# Review of nanobody substitutions against mS25

The target was small ribosomal subunit protein mS25 from Pocilloporidae.

Target sequence: MNIHSGKIGRYAVQKTIEHLKRCNVVLDQNVKEMRINIPKPEPRGAERFFYENVPQLKFKNPHVEFSGSQNQSEQAELLIKFSDERQERILLAEKEPSQIMQEVVKNAAATSSSE

Starting nanobody, numbered sequentially along the chain: QVQLVESGGGLVQAGGSLRLSCAASGLAFLIYHMAWFRRAPGKEREFVAAIDWIGDGTYYADSVKGRFTISRDHAKNTVSLQMNSLRPEDTAVYYCAAGSGSGLTPEALSRGYSYWGQGTRVTVSA

Here is the predicted structure of the unmutated complex.
Amino acid sequence: MNIHSGKIGRYAVQKTIEHLKRCNVVLDQNVKEMRINIPKPEPRGAERFFYENVPQLKFKNPHVEFSGSQNQSEQAELLIKFSDERQERILLAEKEPSQIMQEVVKNAAATSSSE
Amino acid sequence: QVQLVESGGGLVQAGGSLRLSCAASGLAFLIYHMAWFRRAPGKEREFVAAIDWIGDGTYYADSVKGRFTISRDHAKNTVSLQMNSLRPEDTAVYYCAAGSGSGLTPEALSRGYSYWGQGTRVTVSA
């Protein structure tokens, strides 16, 4: 089955195994959940991160539950929930996908990165 | 939030075919497993079929294996259920569901189905 973008419009998302395997980010085993909220109008970097990189993170890190929303009463943010009930919040406005990923790594990557 | 809208239900004679469609709105379609459930008159809702978030893994209830096919179209944000060789016992309201659980079995997904459609009625006459 060929996998194509789940969004009509600006971004095509490839979910091929080749694309999904490019991510080297291993999240700490104590990461339980990542929730991304992208209210309209979607910040371009956050939208790109969601379509291009969140699938890669989910593929690489099957222990983590990913969810998404467009709640207009909340800001554009990535909420990281840990098994010890700690939470970290990454604001997404005005950031590029690489900047967002750097913050994910800073807050949630395993102490020894995998290749 | 994710909104799910089913379509394609109707009246069909036994032995016939019908294709159900589920349109999903919102960003989360990309990362959710999708499933079909059904509720027959006077019965509990039961699992029919599921497809993983990648679109490659599928799981079917024994009662529909070989007759029903689940598929998803990421470009259109839709999940479909092709129903062939229909029987009167397939008569039910069919519901589309989306979840973020870790597997495709009904048990693995029982808590992961957070979003549900309103349902589409399928009636199979003898």
């Amino acid at each position: 089955m060929n996998i194509h973008s789940g969004k009509i419009g600006r971004y095509a998302v490839q979910k091929t195994i080749e694309h999904l395997k490019r991510c080297n980010v291993v999240l700490d085993q104590n990461v339980k959940e990542m929730r991304i909220n992208i209210p309209k109008p979607e910040p371009r970097g956050a939208e790109r991160f969601f379509y291009e990189n969140v699938p890669q993170l989910k593929f690489k890190n099957p222990h983590v539950e990913f969810s998404g929303s467009q709640n207009q009463s909340e800001q554009a943010e990535l909420l990281i929930k840990f098994s010890d009930e700690r939470q970290e919040r990454i604001l997404l406005a005005e950031k590029e996908p690489s900047q967002i990923m750097q913050e994910v790594v800073k807050n949630a990557a395993a102490t020894s990165s995998s290749e | 939030q994710v909104q799910l809208v089913e379509s394609g239900g109707g009246l069909v004679q036994a032995g016939g075919s019908l294709r159900l469609s589920c349109a999903a709105s919102g960003l989360a379609f990309l990362i959710y497993h999708m499933a079909w459930f059904r509720r027959a008159p006077g019965k509990e809702r039961e699992f029919v079929a599921a497809i993983d978030w990648i679109g490659d893994g599928t799981y079917y209830a024994d009662s529909v294996k070989g007759r029903f096919t689940i598929s998803r179209d990421h470009a259109k944000n839709t999940v479909s259920l092709q129903m062939n060789s229909l029987r009167p016992e397939d008569t039910a309201v069919y519901y589309c569901a989306a979840g973020s659980g870790s597997g495709l079995t009904p048990e693995a997904l029982s808590r992961g189905y957070s979003y549900w459609g309103q349902g589409t009625r399928v009636t199979v006459s003898a």

All structures here were computed, so every effect on binding should be read as a prediction rather than a measurement.

1. The I51L substitution in CDR2 gave a large predicted loss. The nanobody's Ile51 had no consistent contact with the target, yet with leucine there the complex could not be modelled confidently. No lost contact accounts for this, although isoleucine may have supported the shape of the loop.

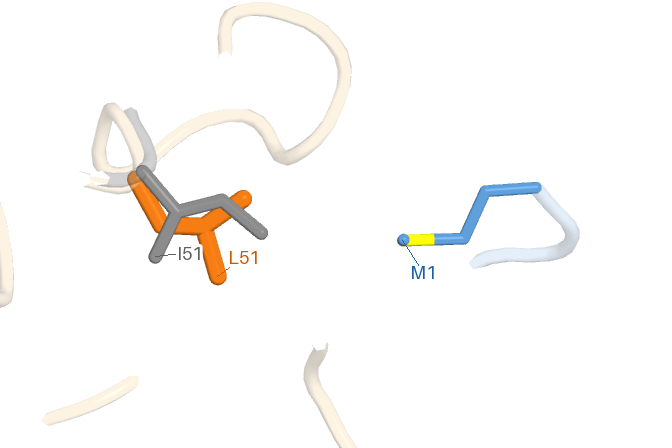
I51L is overlaid on the parent pose near target Met1, with the old side chain gray, the new one orange and the target residue blue. In every panel, a dashed line is a polar contact in that particular model; the discussion ignores those that don't recur across predictions.

2. With I31D in CDR1, the nanobody was predicted to bind much more weakly. Its Ile31 had rested against target Phe50, Phe66 and Ser67, whereas the mutant had no reliable placement. Burying a charged carboxylate beside aromatic rings is costly, which probably explains the result.

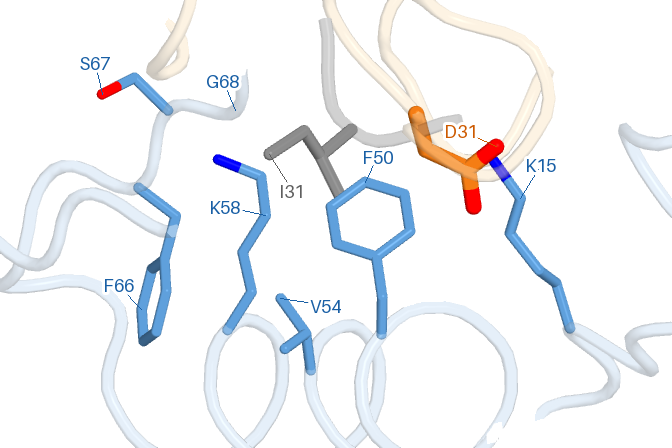
I31D is overlaid on the parent pose among target residues including Phe50, Phe66 and Ser67.

3. Pairing Y32F in CDR1 with I51L made the modelled interface deteriorate sharply. The nanobody's Tyr32 had lain against target Ser67, and the double mutant's position was uncertain. Since I51L alone had caused a large loss, the effect of removing the tyrosine hydroxyl could not be judged.

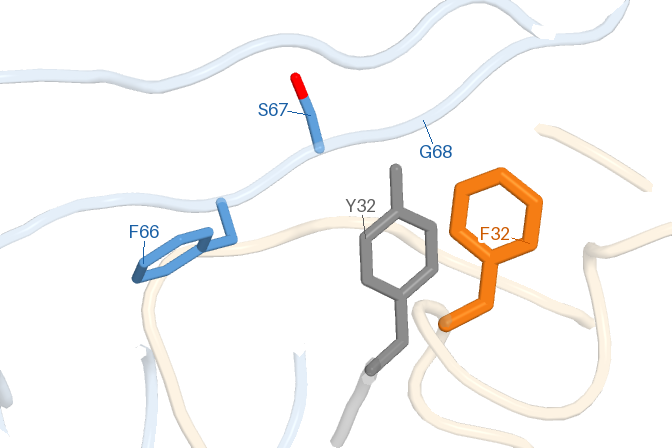
Y32F is shown beside target Phe66, Ser67 and Gly68.

4. The W53Y mutant, altered in CDR2, was predicted to bind more weakly. The nanobody's Trp53 had contacted target Lys15, Leu20, Pro55, Lys58 and Phe59, and its backbone had hydrogen-bonded to that Lys15. Tyrosine gave no dependable pose, perhaps because its smaller ring covered less of this broad, largely nonpolar patch.

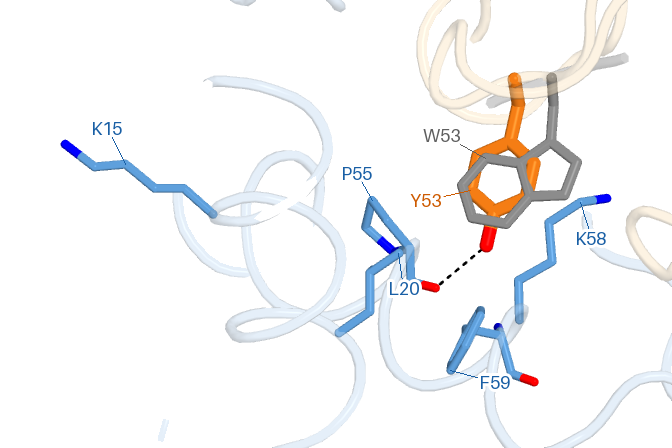
W53Y is shown with target Lys15, Leu20, Pro55, Lys58 and Phe59.

5. The A28L substitution in CDR1 gave a predicted gain. The nanobody's Ala28 had touched target Gly68, while the larger leucine made no persistent contact in this model, so the contacts do not explain the improvement. This mutant replaced the starting design as the parent sequence.

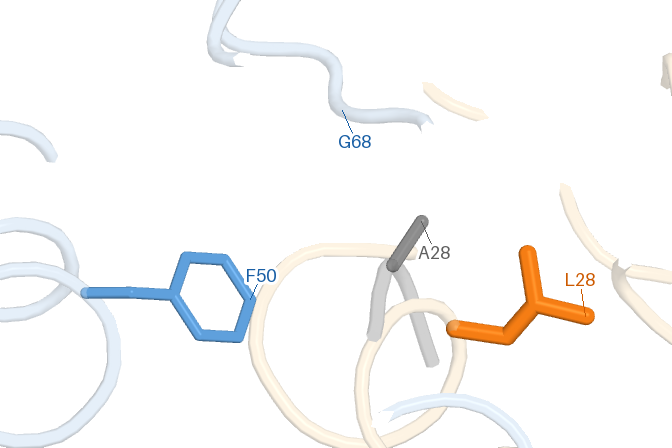
A28L is shown near target Phe50 and Gly68.

6. Together, W53E and I54N in CDR2 produced a large predicted loss. In the parent sequence, Trp53 had covered target Leu20, Pro55, Lys58 and Phe59, with the neighbouring Ile54 also meeting that phenylalanine. The mutant could not be placed with confidence. Polar side chains probably suited this helical surface poorly, but their separate effects were unresolved.

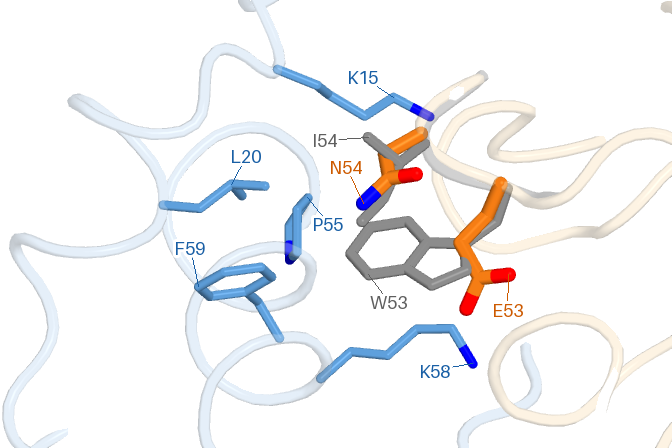
W53E and I54N are overlaid on the parent pose near target Leu20, Pro55, Lys58 and Phe59.

7. With W53V, the modelled interface deteriorated greatly. Valine kept the position hydrophobic, but no reliable pose replaced the one in which tryptophan spanned target Leu20, Pro55, Lys58 and Phe59. Taken with the tyrosine result, this suggested that the patch needed the breadth of an indole ring.

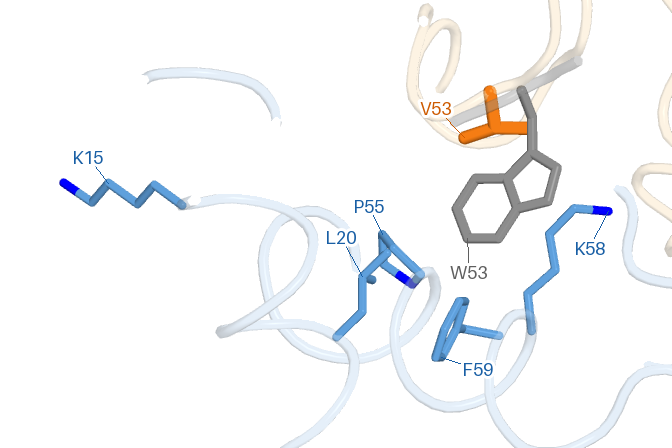
W53V is shown against target Lys15, Leu20, Pro55, Lys58 and Phe59.

8. The CDR1 mutant carrying L30I and H33N was predicted to bind much more tightly. The nanobody's Ile30 kept leucine's contacts with target Phe50 and Tyr51 and added a backbone hydrogen bond to target Lys15, while position 33 had no steady contact before or after. The pose shifted, bringing nanobody Leu28 against target Ile38 and taking nanobody Leu27 off target Phe50. Main-chain hydrogen bonds now joined nanobody Gly26 and Leu28 to target Gln70 and Gly68, respectively. This backbone pairing may have driven the gain, though neither substitution could be credited alone. Both entered the parent sequence.

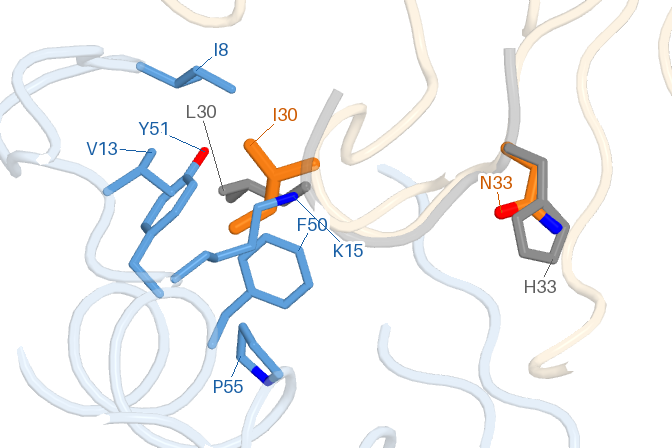
L30I and H33N are shown with target residues including Lys15, Phe50 and Tyr51.

9. In CDR3, G101A brought a large predicted loss. The backbone of the nanobody's Gly101 had hydrogen-bonded to target Lys58, which alanine only grazed. The pose moved, breaking the main-chain pairing with target Gly68 and Gln70 and separating nanobody Leu28 from target Ile38. Nanobody Leu27 settled against target Ile38, Phe50 and Tyr51 instead. Glycine may have permitted a loop conformation that an added methyl group disfavored.

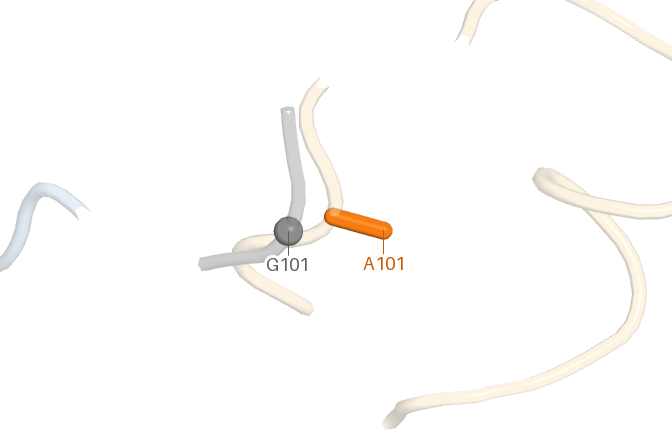
G101A is shown in close-up, with no target residue near enough to be drawn.

10. The I30S mutant was predicted to bind more weakly than the parent sequence. The nanobody's Ile30 had sat against target Phe50 and Tyr51, with a backbone hydrogen bond to target Lys15. Serine lost that bond and scarcely reached the rings, suggesting that it was too small and polar for this site.

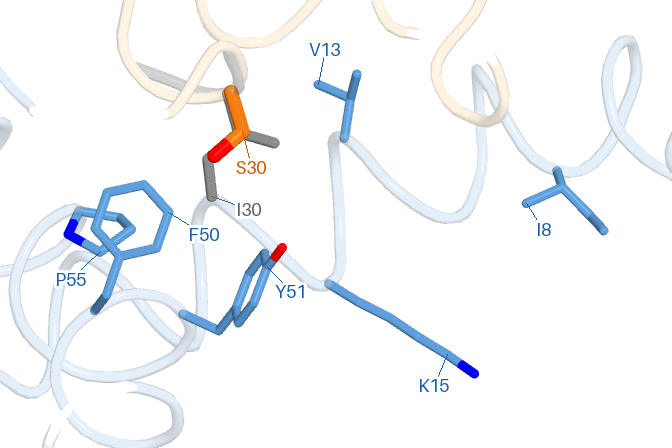
I30S is shown near target residues including Lys15, Phe50 and Tyr51.

11. After Y32S, the modelled interface deteriorated severely. In the parent sequence, Tyr32 had leaned on target Ser67 and hydrogen-bonded to the backbone of target Gly68. The mutant yielded no trustworthy pose. Serine retained a hydroxyl but probably lacked the reach and ring surface to engage this strand.

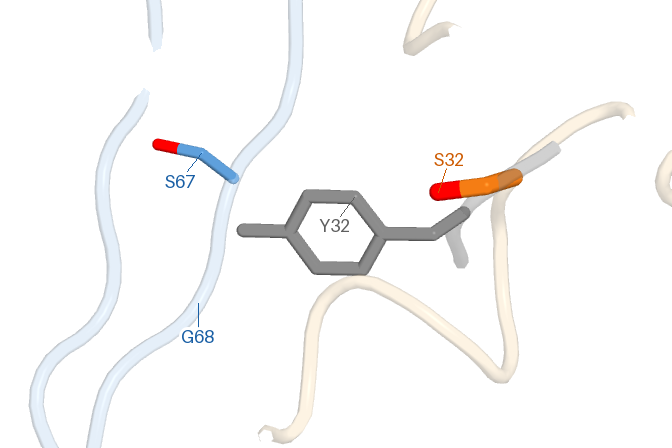
Y32S is shown beside target Ser67 and Gly68.

12. The L28V substitution led to a large predicted loss. The nanobody's Leu28 had nestled among target Ile38, Phe50, Gly68, Ser69 and Gln70, pairing its backbone with that glycine. Valine merely brushed target Gly68. As the pose shifted, nanobody Gly26 lost its bond to target Gln70, nanobody Ile54 left target Leu20, and nanobody Leu27 met target Tyr51. The shorter side chain apparently could not anchor CDR1 in the same place.

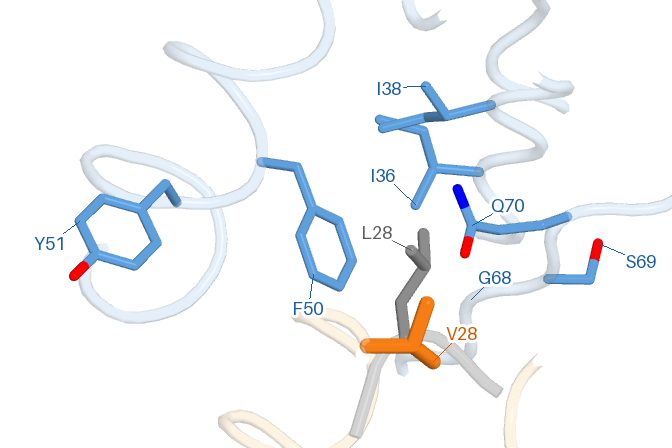
L28V is shown among target residues including Ile38, Phe50, Gly68 and Gln70.

13. Combining L27Q in CDR1 with S100K in CDR3 gave a mutant predicted to bind far more weakly. The nanobody's Leu27 had only skimmed target Gly68, whereas its Ser100 had pressed against and hydrogen-bonded to target Glu65, with a backbone bond to target Lys58. No confident arrangement remained. Lysine may have been too long despite complementing the glutamate's charge, but neither substitution was tested alone.

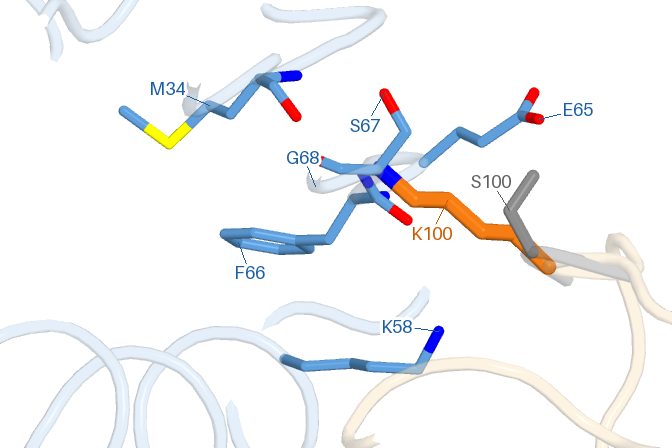
S100K is overlaid on the parent pose near target residues including Lys58, Glu65 and Ser67.

14. With I30L and I54Q, the modelled interface deteriorated greatly. The nanobody's Ile30 had engaged target Lys15, Phe50 and Tyr51, and its Ile54 had met target Leu20 and Phe59. The mutant's placement was uncertain. Glutamine may have suited that hydrophobic patch poorly, but I30L also reversed part of an earlier favorable pair, so either could have contributed.

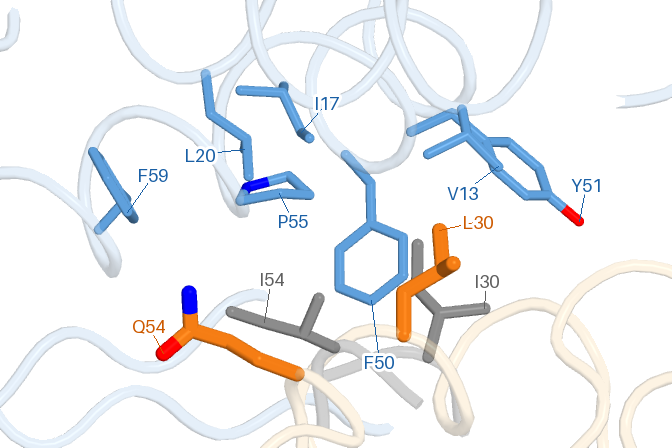
I30L and I54Q are shown with target residues including Leu20, Phe50, Tyr51 and Phe59.

15. With G103R in CDR3, the modelled interface improved. Neither glycine nor arginine made a lasting target contact, but nanobody Ile31 gained contact with target Lys58, and nanobody Ser100 with target Ser67. The benefit may therefore have been indirect, through a small adjustment of the loops. The substitution was kept.

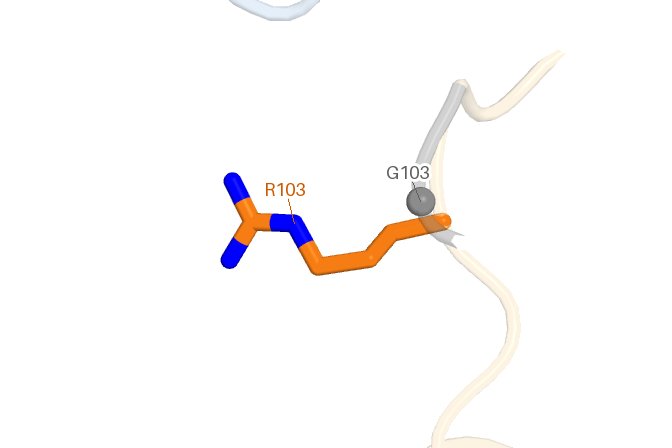
G103R is shown in close-up, with no target residue near enough to be drawn.

The best design carried A28L, L30I, H33N and G103R. Its interface was modelled with confidence, and it was predicted to bind much more tightly than the starting nanobody.

Final sequence: QVQLVESGGGLVQAGGSLRLSCAASGLLFIIYNMAWFRRAPGKEREFVAAIDWIGDGTYYADSVKGRFTISRDHAKNTVSLQMNSLRPEDTAVYYCAAGSGSRLTPEALSRGYSYWGQGTRVTVSA

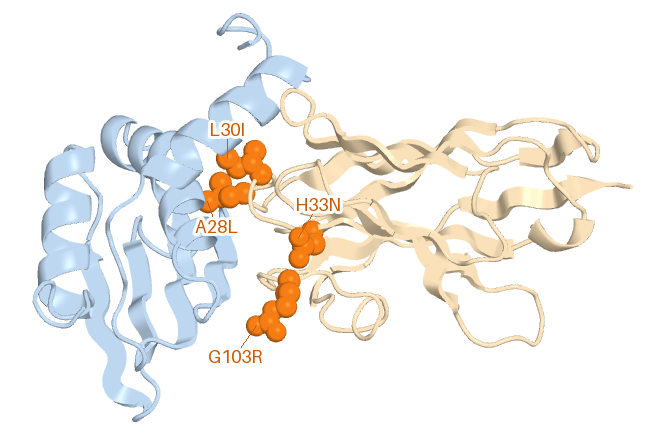
The final complex is shown with the target pale blue, the nanobody pale orange and the side chains that differ from the start as orange spheres.

The predictions favored a binder with a hydrophobic CDR1: leucine at 28 reaching target Ile38 and Phe50, isoleucine at 30 against target Phe50 and Tyr51, and isoleucine at 31 against target Phe50 and Phe66. They also favored backbone pairing from binder positions 26 and 28 to target Gln70 and Gly68, with tyrosine at 32 engaging target Ser67 and Gly68. In CDR2, tryptophan at 53 best covered target Leu20, Pro55, Lys58 and Phe59, alongside isoleucine at 54, which was never varied alone.

In CDR3, the favored contacts were mainly polar and came from small residues. Binder Ser100 hydrogen-bonded to target Glu65, the backbones of binder Ser100 and Gly101 to target Lys58, and binder Ser102 to the backbone of target Pro62. The best model also carried binder Asn33 and Arg103, though neither had a steady target contact. The predictions argued against smaller side chains at binder positions 28, 30, 32 and 53, a negative charge at 31, and even the modest substitutions I51L and G101A.